Designing a small helical binder for a head decoration protein

The site on this target, a head decoration protein from Hyphomicrobiales, poses a problem of mixed chemistry. It is mostly loops, where acidic side chains lie among lysines, exposed backbone and a few hydrophobic groups. A binder has to cover the greasy spots without stranding charges or hydrogen-bonding groups.

Target sequence: MTTQTMGARDEEFILAELDGALSRSNATLKLGENLAAGTVLEDDGAGKLIACSGDLNTAGDELVTPVAGILCRTTDATDADTDVAILDATSAVKDDLVVYPTESTAGGEKVAVVASLLALGIKVR

Starting binder, a helical design of 64 residues: SEKEVAQVLRRIRKDGRWLERMMARVEETEDEEKREKLFMSVMKNHMEVMEANEKKMKEILARN

Backbone model:
Amino acid sequence: MTTQTMGARDEEFILAELDGALSRSNATLKLGENLAAGTVLEDDGAGKLIACSGDLNTAGDELVTPVAGILCRTTDATDADTDVAILDATSAVKDDLVVYPTESTAGGEKVAVVASLLALGIKVR
Amino acid sequence: SEKEVAQVLRRIRKDGRWLERMMARVEETEDEEKREKLFMSVMKNHMEVMEANEKKMKEILARN
Repeated sequence: MTTQTMGARDEEFILAELDGALSRSNATLKLGENLAAGTVLEDDGAGKLIACSGDLNTAGDELVTPVAGILCRTTDATDADTDVAILDATSAVKDDLVVYPTESTAGGEKVAVVASLLALGIKVR
Repeated sequence: SEKEVAQVLRRIRKDGRWLERMMARVEETEDEEKREKLFMSVMKNHMEVMEANEKKMKEILARN
């Protein structure tokens, strides 16, 4: 079995953010999620965060669920809801270290995710 | 509107897939105490999402 830990270390995806953790919030990563730092997140409808699905509305131009933020640290919530820090405000991030929805290779989903991040004030570079 | 209803239905389906995944994990958990605790946590989470989706659907229908 081979497990690779290539890619972003905790917070490595962050290029810039406001001082004093002003670009971050506390949130809950939902039971069953096991996610790497840099994963784009969405609200499950009840105030807990899951990996962003990339699902688009019927028109194909917006996410069904807007991005809630980006996971700051690799977190294993497999067995319990887990408190996490998310980047959810004025900041800049490295595109190649952000973890986008796994089925979003078409570009429409990624474009919508990037737009949703920009709406939070998160610029993807 | 039909657009908003469709969006809630997608949330319901996502929760259904999450529930299926989590119930499979419950079934695979060998330790009985851990399995019961996981089951209760899974059901609590599912109930919260169901309540949120039901509330949203009622709000949408009340406007239409």

All structures and binding changes here come from computer prediction, and none from experiment. Each round mutates the baseline, the best design so far. Residues belong to the binder unless identified as the target's.

Problem: What follows from Asp15Asn, Met22Arg and Ala52Leu? Asp15 grazes target Lys30, Met22 rests on target Leu31 and Gly32, and Ala52, in the second helix, meets target Ala46.

Solution: Predicted binding is much weaker, with no reliable binding arrangement. A charge against target Leu31 or crowding at position 52 could be responsible.

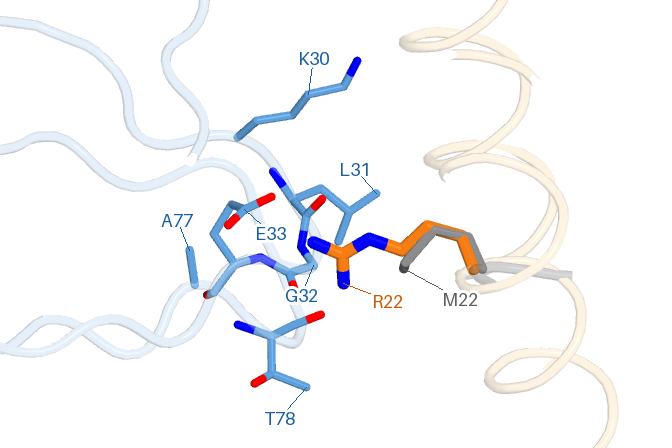
Met22Arg overlaid on the starting pose near target Leu31 and Gly32, with the old side chain gray, the new one orange and target residues blue. Here and below, any dashes link polar atoms that lie close in one sampled model; a bond that most other predictions lack is treated as absent in the text.

Problem: How do Arg11Asn, Leu38Glu and Ala52Gly fare? Arg11 brushes target Thr65, Leu38 lies against target Leu31, and Ala52 touches target Ala46.

Solution: Predicted affinity falls sharply, and the model cannot place the binder with confidence. Glutamate is a poor partner for leucine and glycine can loosen a helix, so either may contribute.

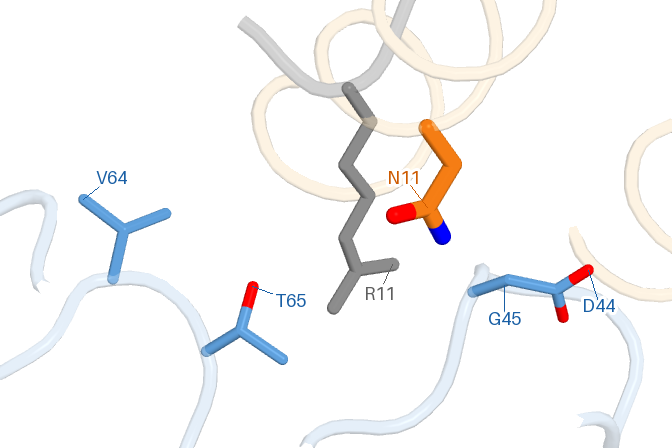
Arg11Asn with target Asp44, Gly45, Val64 and Thr65.

Problem: What about Gln7Leu with Glu48Asn? Gln7 sits on target Val64, and Glu48 forms a salt bridge with target Lys48.

Solution: This is expected to be a weaker binder. Leu7 keeps the valine contact, but Asn48 loses the bridge and only skims target Ala46. Asparagine also favors helices less than glutamate does, making position 48 the likelier cause.

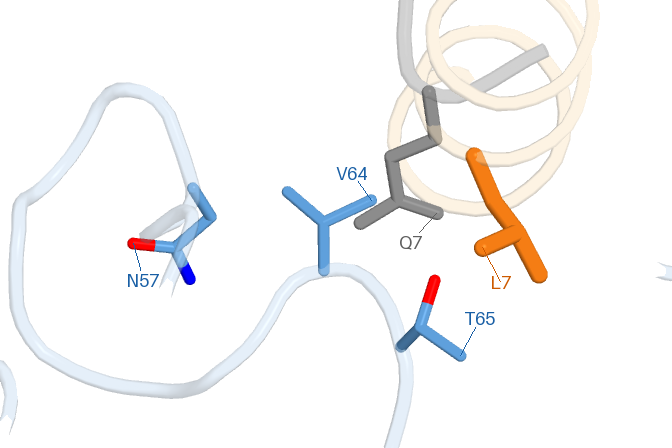
Gln7Leu beside target Asn57, Val64 and Thr65.

Problem: What does Glu48Pro do alone, replacing that same partner of target Lys48?

Solution: Predicted binding is weaker. The bridge goes, as do the contacts of Ala52 with target Ala46 and Lys14 with target Asp55. Proline probably distorts the second helix as well as removing a charge.

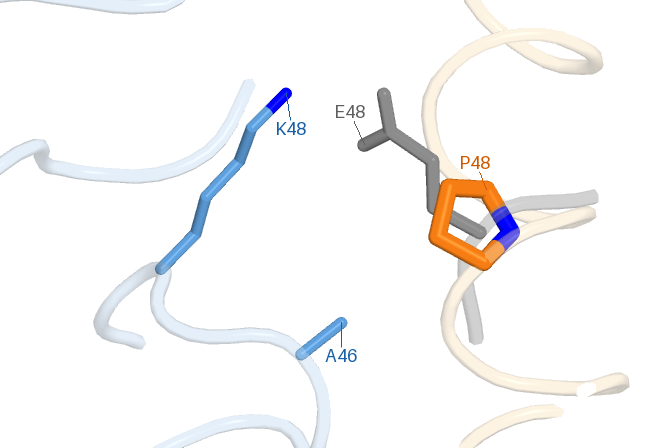
Glu48Pro with target Ala46 and Lys48.

Problem: How does the design respond to Lys3Arg and Met22Phe? Lys3 has no lasting partner, while Met22 covers target Leu31 and Gly32.

Solution: Predicted affinity drops steeply, leaving no dependable pose. Lys3Arg is conservative, so suspicion falls on the rigid ring at 22, which may not fit against this loop.

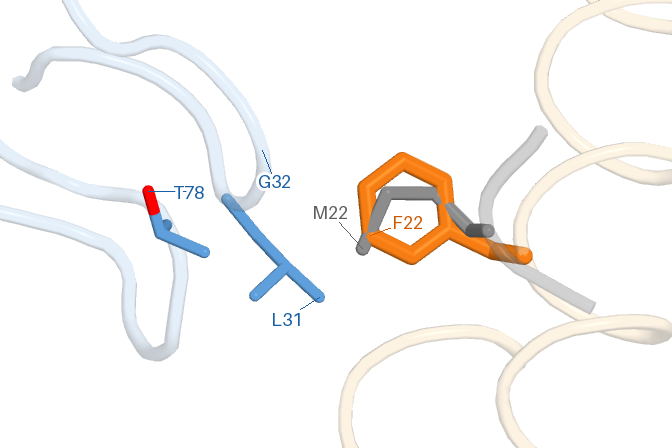
Met22Phe near target Leu31, Gly32 and Thr78.

Problem: What is the effect of Arg25Gln? Arg25 leans on target Thr78 and hydrogen-bonds to its backbone.

Solution: Predicted binding is stronger, and this becomes the baseline. Gln25 keeps the backbone bond and adds one to target Asp79, while Lys3 gains a salt bridge with target Glu62. A shorter polar side chain seems to fit this loop more easily.

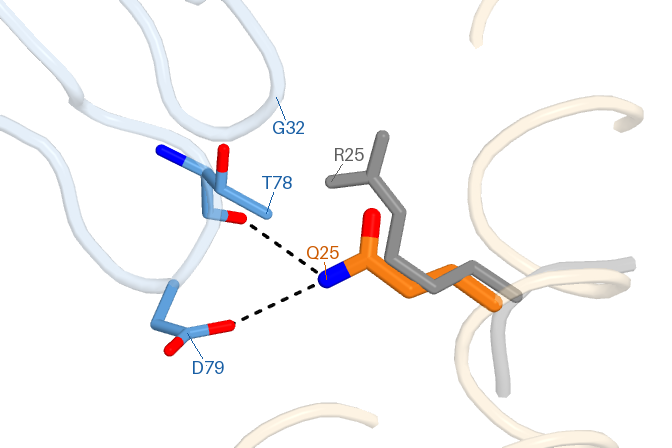
Arg25Gln with target Gly32, Thr78 and Asp79.

Problem: Where do Gln7Asp, Arg10Tyr and Arg11Gln lead? In this baseline, Gln7 and Arg10 touch target Val64, Arg10 pairs with target Asp55, and Arg11 rests on target Gly45.

Solution: Predicted affinity falls. Tyr10 hydrogen-bonds to target Ser53 and Asp55, and Gln11 to target Thr65, but Asp7 hardly reaches the valine. Lys3 loses target Glu62, and Lys14 loses target Ser53 and Asp55. An added acid may be unwelcome near this acidic surface.

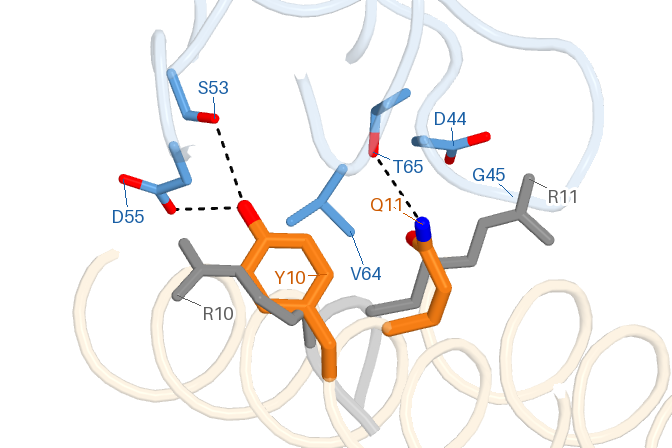
Arg10Tyr and Arg11Gln among target Gly45, Ser53, Asp55, Val64 and Thr65.

Problem: What comes of Lys3His and Leu38Glu? Lys3 bridges to target Glu62, and Leu38 packs against target Leu31.

Solution: The variant is expected to be a far weaker binder. His3 has no partner, Glu38 sits near the like charge of target Asp79, and Gln25 loses its hydrogen bonds. Both rounds with Leu38Glu go badly, which suggests that lost packing and repulsion matter here.

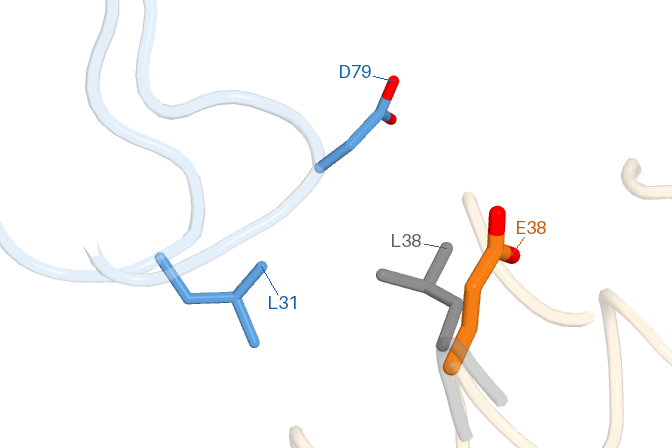
Leu38Glu with target Leu31 and Asp79.

Problem: How do Lys3Phe, Lys34Glu and Glu48Asp compare with the baseline? Lys3 pairs with target Glu62 and Glu48 with target Lys48, while Lys34 has no regular contact.

Solution: Predicted binding is weaker. Phe3 and Glu34 engage nothing, and both bridges vanish. Aspartate keeps the charge at 48 but is probably too short, and it suits a helix less well.

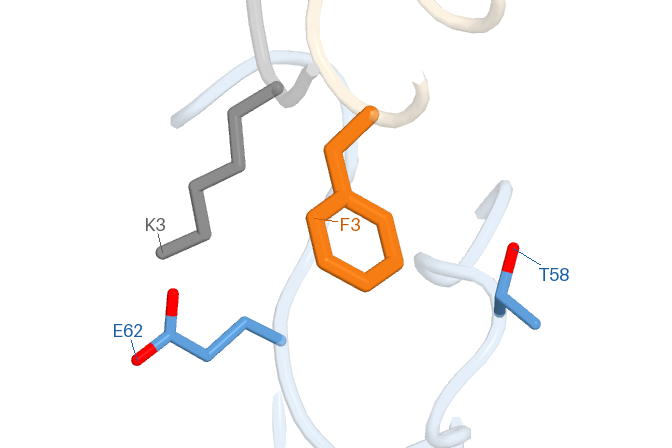
Lys3Phe near target Thr58 and Glu62.

Problem: What happens with Arg11Gln and Lys14Glu? Arg11 touches target Gly45, while Lys14 bridges to target Glu42 and Asp55 and hydrogen-bonds to target Ser53.

Solution: Predicted affinity is about the same, so the baseline stays. Gln11 lies on target Asp44 and Gly45, and Glu14 on target Ile50. The contacts do not explain why reversing this charge costs so little.

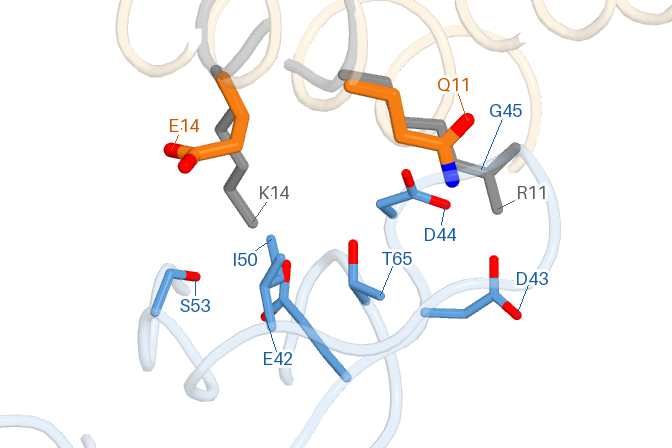
Lys14Glu and Arg11Gln with target Glu42, Asp44, Gly45, Ile50 and Ser53.

Problem: What results from Met22Gln, Lys34Glu and Glu48Pro? Met22 covers target Leu31 and Gly32, Lys34 is free, and Glu48 pairs with target Lys48.

Solution: Predicted binding is much weaker, and no convincing complex emerges. Proline is already unfavorable alone, and a polar amide against target Leu31 plausibly adds to the damage.

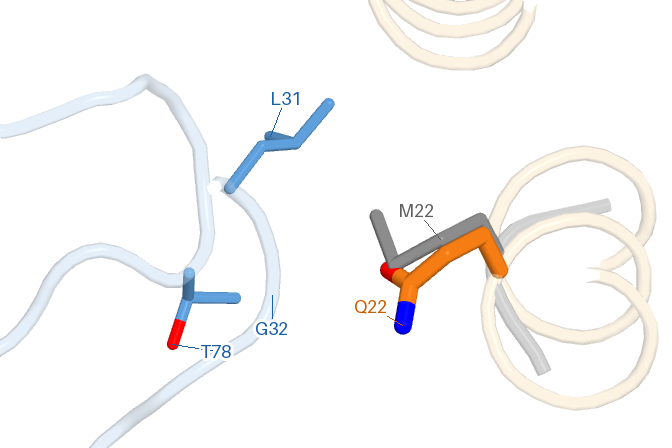
Met22Gln beside target Leu31, Gly32 and Thr78.

Problem: Does Glu20Lys matter, at a position with no persistent target contact?

Solution: Predicted affinity is essentially unchanged, and the mutation is not kept. Lys20 also finds no partner, so its charge is probably too remote to count.

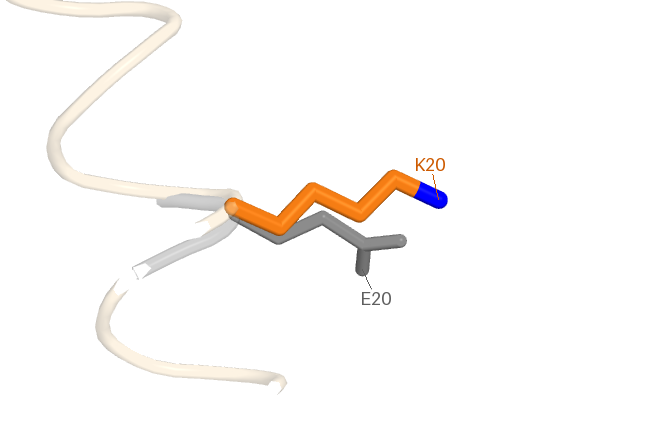
Glu20Lys, with no target residue close enough to draw.

Problem: How do Arg21Ile, Lys34Glu and Glu48Asp work out? Arg21 bonds to the backbone of target Gly32 and bridges to target Glu33. Lys34 is unpaired, and Glu48 meets target Lys48.

Solution: A weaker binder is expected. Ile21 and Glu34 make no stable contact, Asp48 just brushes target Ala46, and Lys14 lets go of target Asp55. The lost polar links are a likely cause, though their shares cannot be separated.

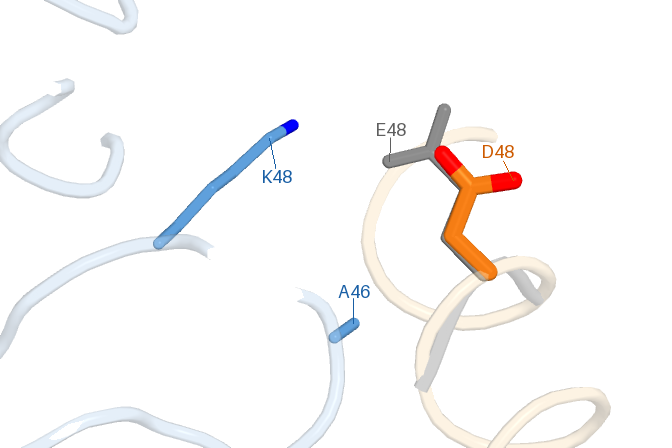
Glu48Asp with target Ala46 and Lys48.

Problem: What do Gln7Tyr, Arg11Asn and Met22Leu bring? The old residues lie against target Val64, target Gly45, and target Leu31 and Gly32, respectively.

Solution: Predicted affinity rises, and all three enter the baseline. Tyr7 settles on target Thr65, Asn11 makes only glancing contacts, and Leu22 preserves methionine's packing, although Lys14 loses target Ser53 and Asp55. The ring's broad surface or leucine's compact hydrophobic shape may help, but neither is tested alone.

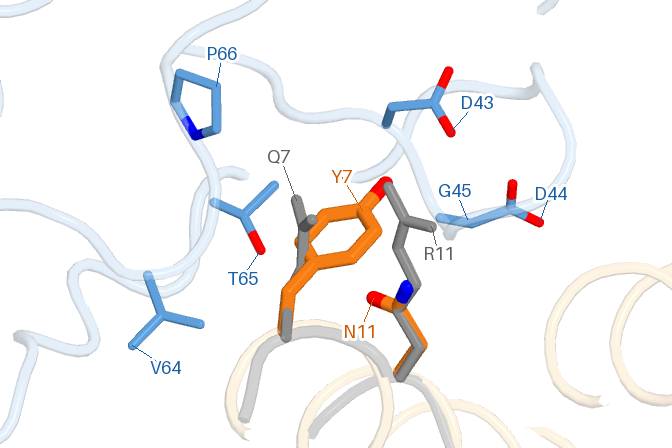
Gln7Tyr and Arg11Asn near target Asp44, Gly45, Val64 and Thr65.

Problem: What follows from Arg10Asn and Arg13Leu? Arg10 lies on target Val64 and bridges to target Asp55, whereas Arg13 has no fixed partner.

Solution: Predicted binding is stronger, so both are carried forward. Asn10 keeps the packing and hydrogen-bonds to target Asp55, which now also pairs with Arg17. Leu13 stays clear of the target. Removing nearby arginines may free Arg17 to approach the acid.

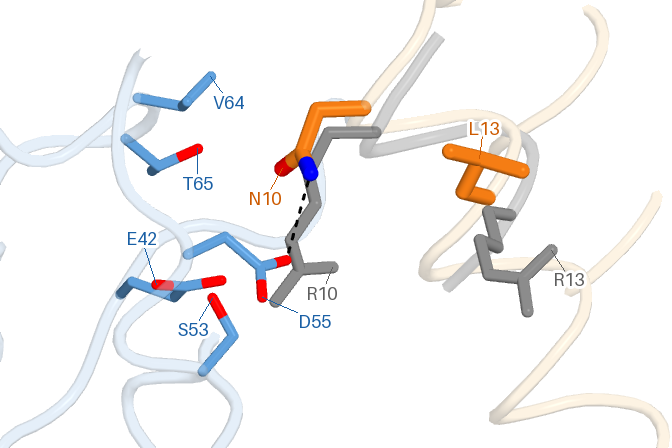
Arg10Asn and Arg13Leu with target Glu42, Ser53, Asp55 and Val64.

Problem: How do Arg17Lys, Ser41Ala and Glu48Leu fare? Arg17 pairs with target Asp55, Ser41 skims target Leu31, and Glu48 pairs with target Lys48.

Solution: Predicted affinity holds roughly level, and the baseline stands. Both bridges go and Ala41 remains marginal, but Lys14 regains target Ser53 and Asp55, perhaps compensating. The bridge at 48 thus looks dispensable here, possibly because leucine supports a helix better than asparagine, aspartate or proline.

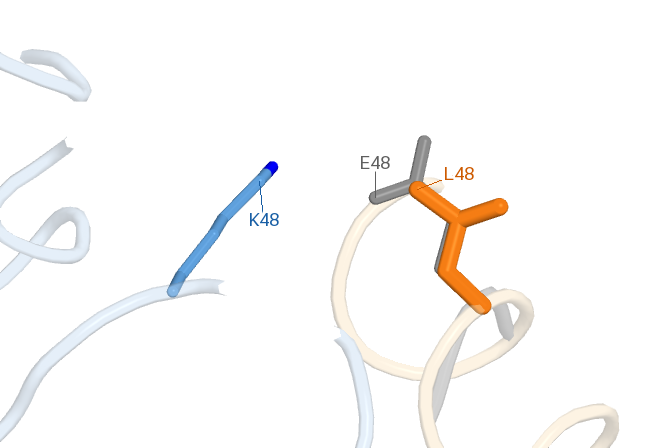
Glu48Leu beside target Lys48.

Problem: What does Gln25His do, where glutamine hydrogen-bonds to the backbone of target Thr78?

Solution: Predicted binding barely changes, and Gln25 stays. His25 rests on target Thr78 and hydrogen-bonds to target Asp79, apparently an even trade.

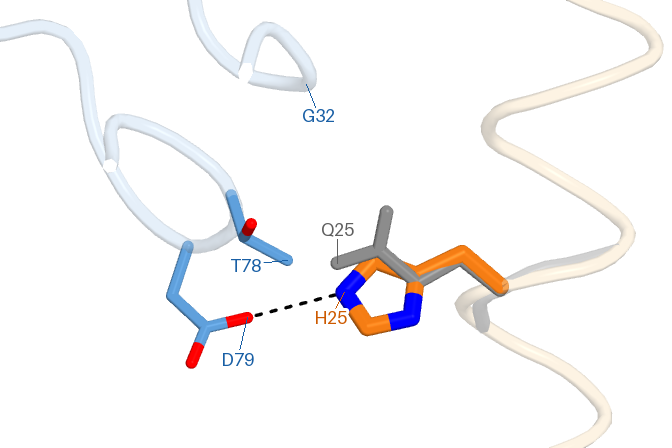
Gln25His with target Gly32, Thr78 and Asp79.

The best design carries Gln7Tyr, Arg10Asn, Arg11Asn, Arg13Leu, Met22Leu and Arg25Gln. It has a confidently modelled interface and is expected to be a much stronger binder than the start.

Final sequence: SEKEVAYVLNNILKDGRWLERLMAQVEETEDEEKREKLFMSVMKNHMEVMEANEKKMKEILARN

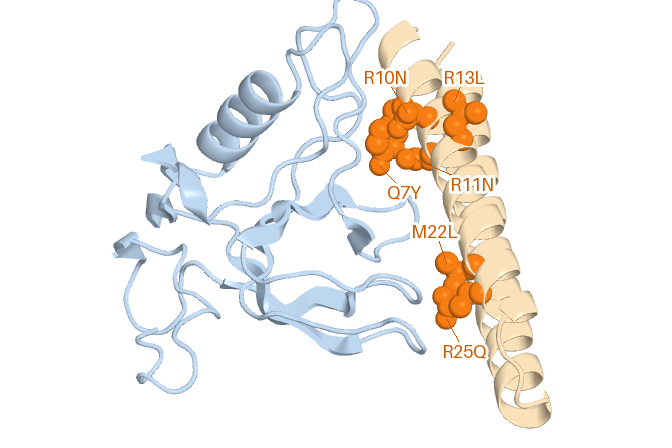
The final complex, with the target pale blue, the binder pale orange and the changed side chains as orange spheres.

The predictions favor hydrophobic cover for target Leu31, supplied by Leu22, Leu38 and Trp18, the last of which is never varied. Around it they favor Arg21 reaching target Gly32 and Glu33, and glutamine or histidine at 25 beside target Thr78. Further along, the favored design has Tyr7 on target Thr65, with Asn10 and Arg17 sharing target Asp55. Lys14 pairs with target Glu42 but appears replaceable. In the second helix, Asn45 and Glu48 meet target Lys48, and the small Ala52 meets target Ala46.

The predictions argue against charged, polar or aromatic side chains at 22, an acid at 38, and poor helix formers at 48. Most of this evidence comes from combined mutations, so the individual preferences remain inferences.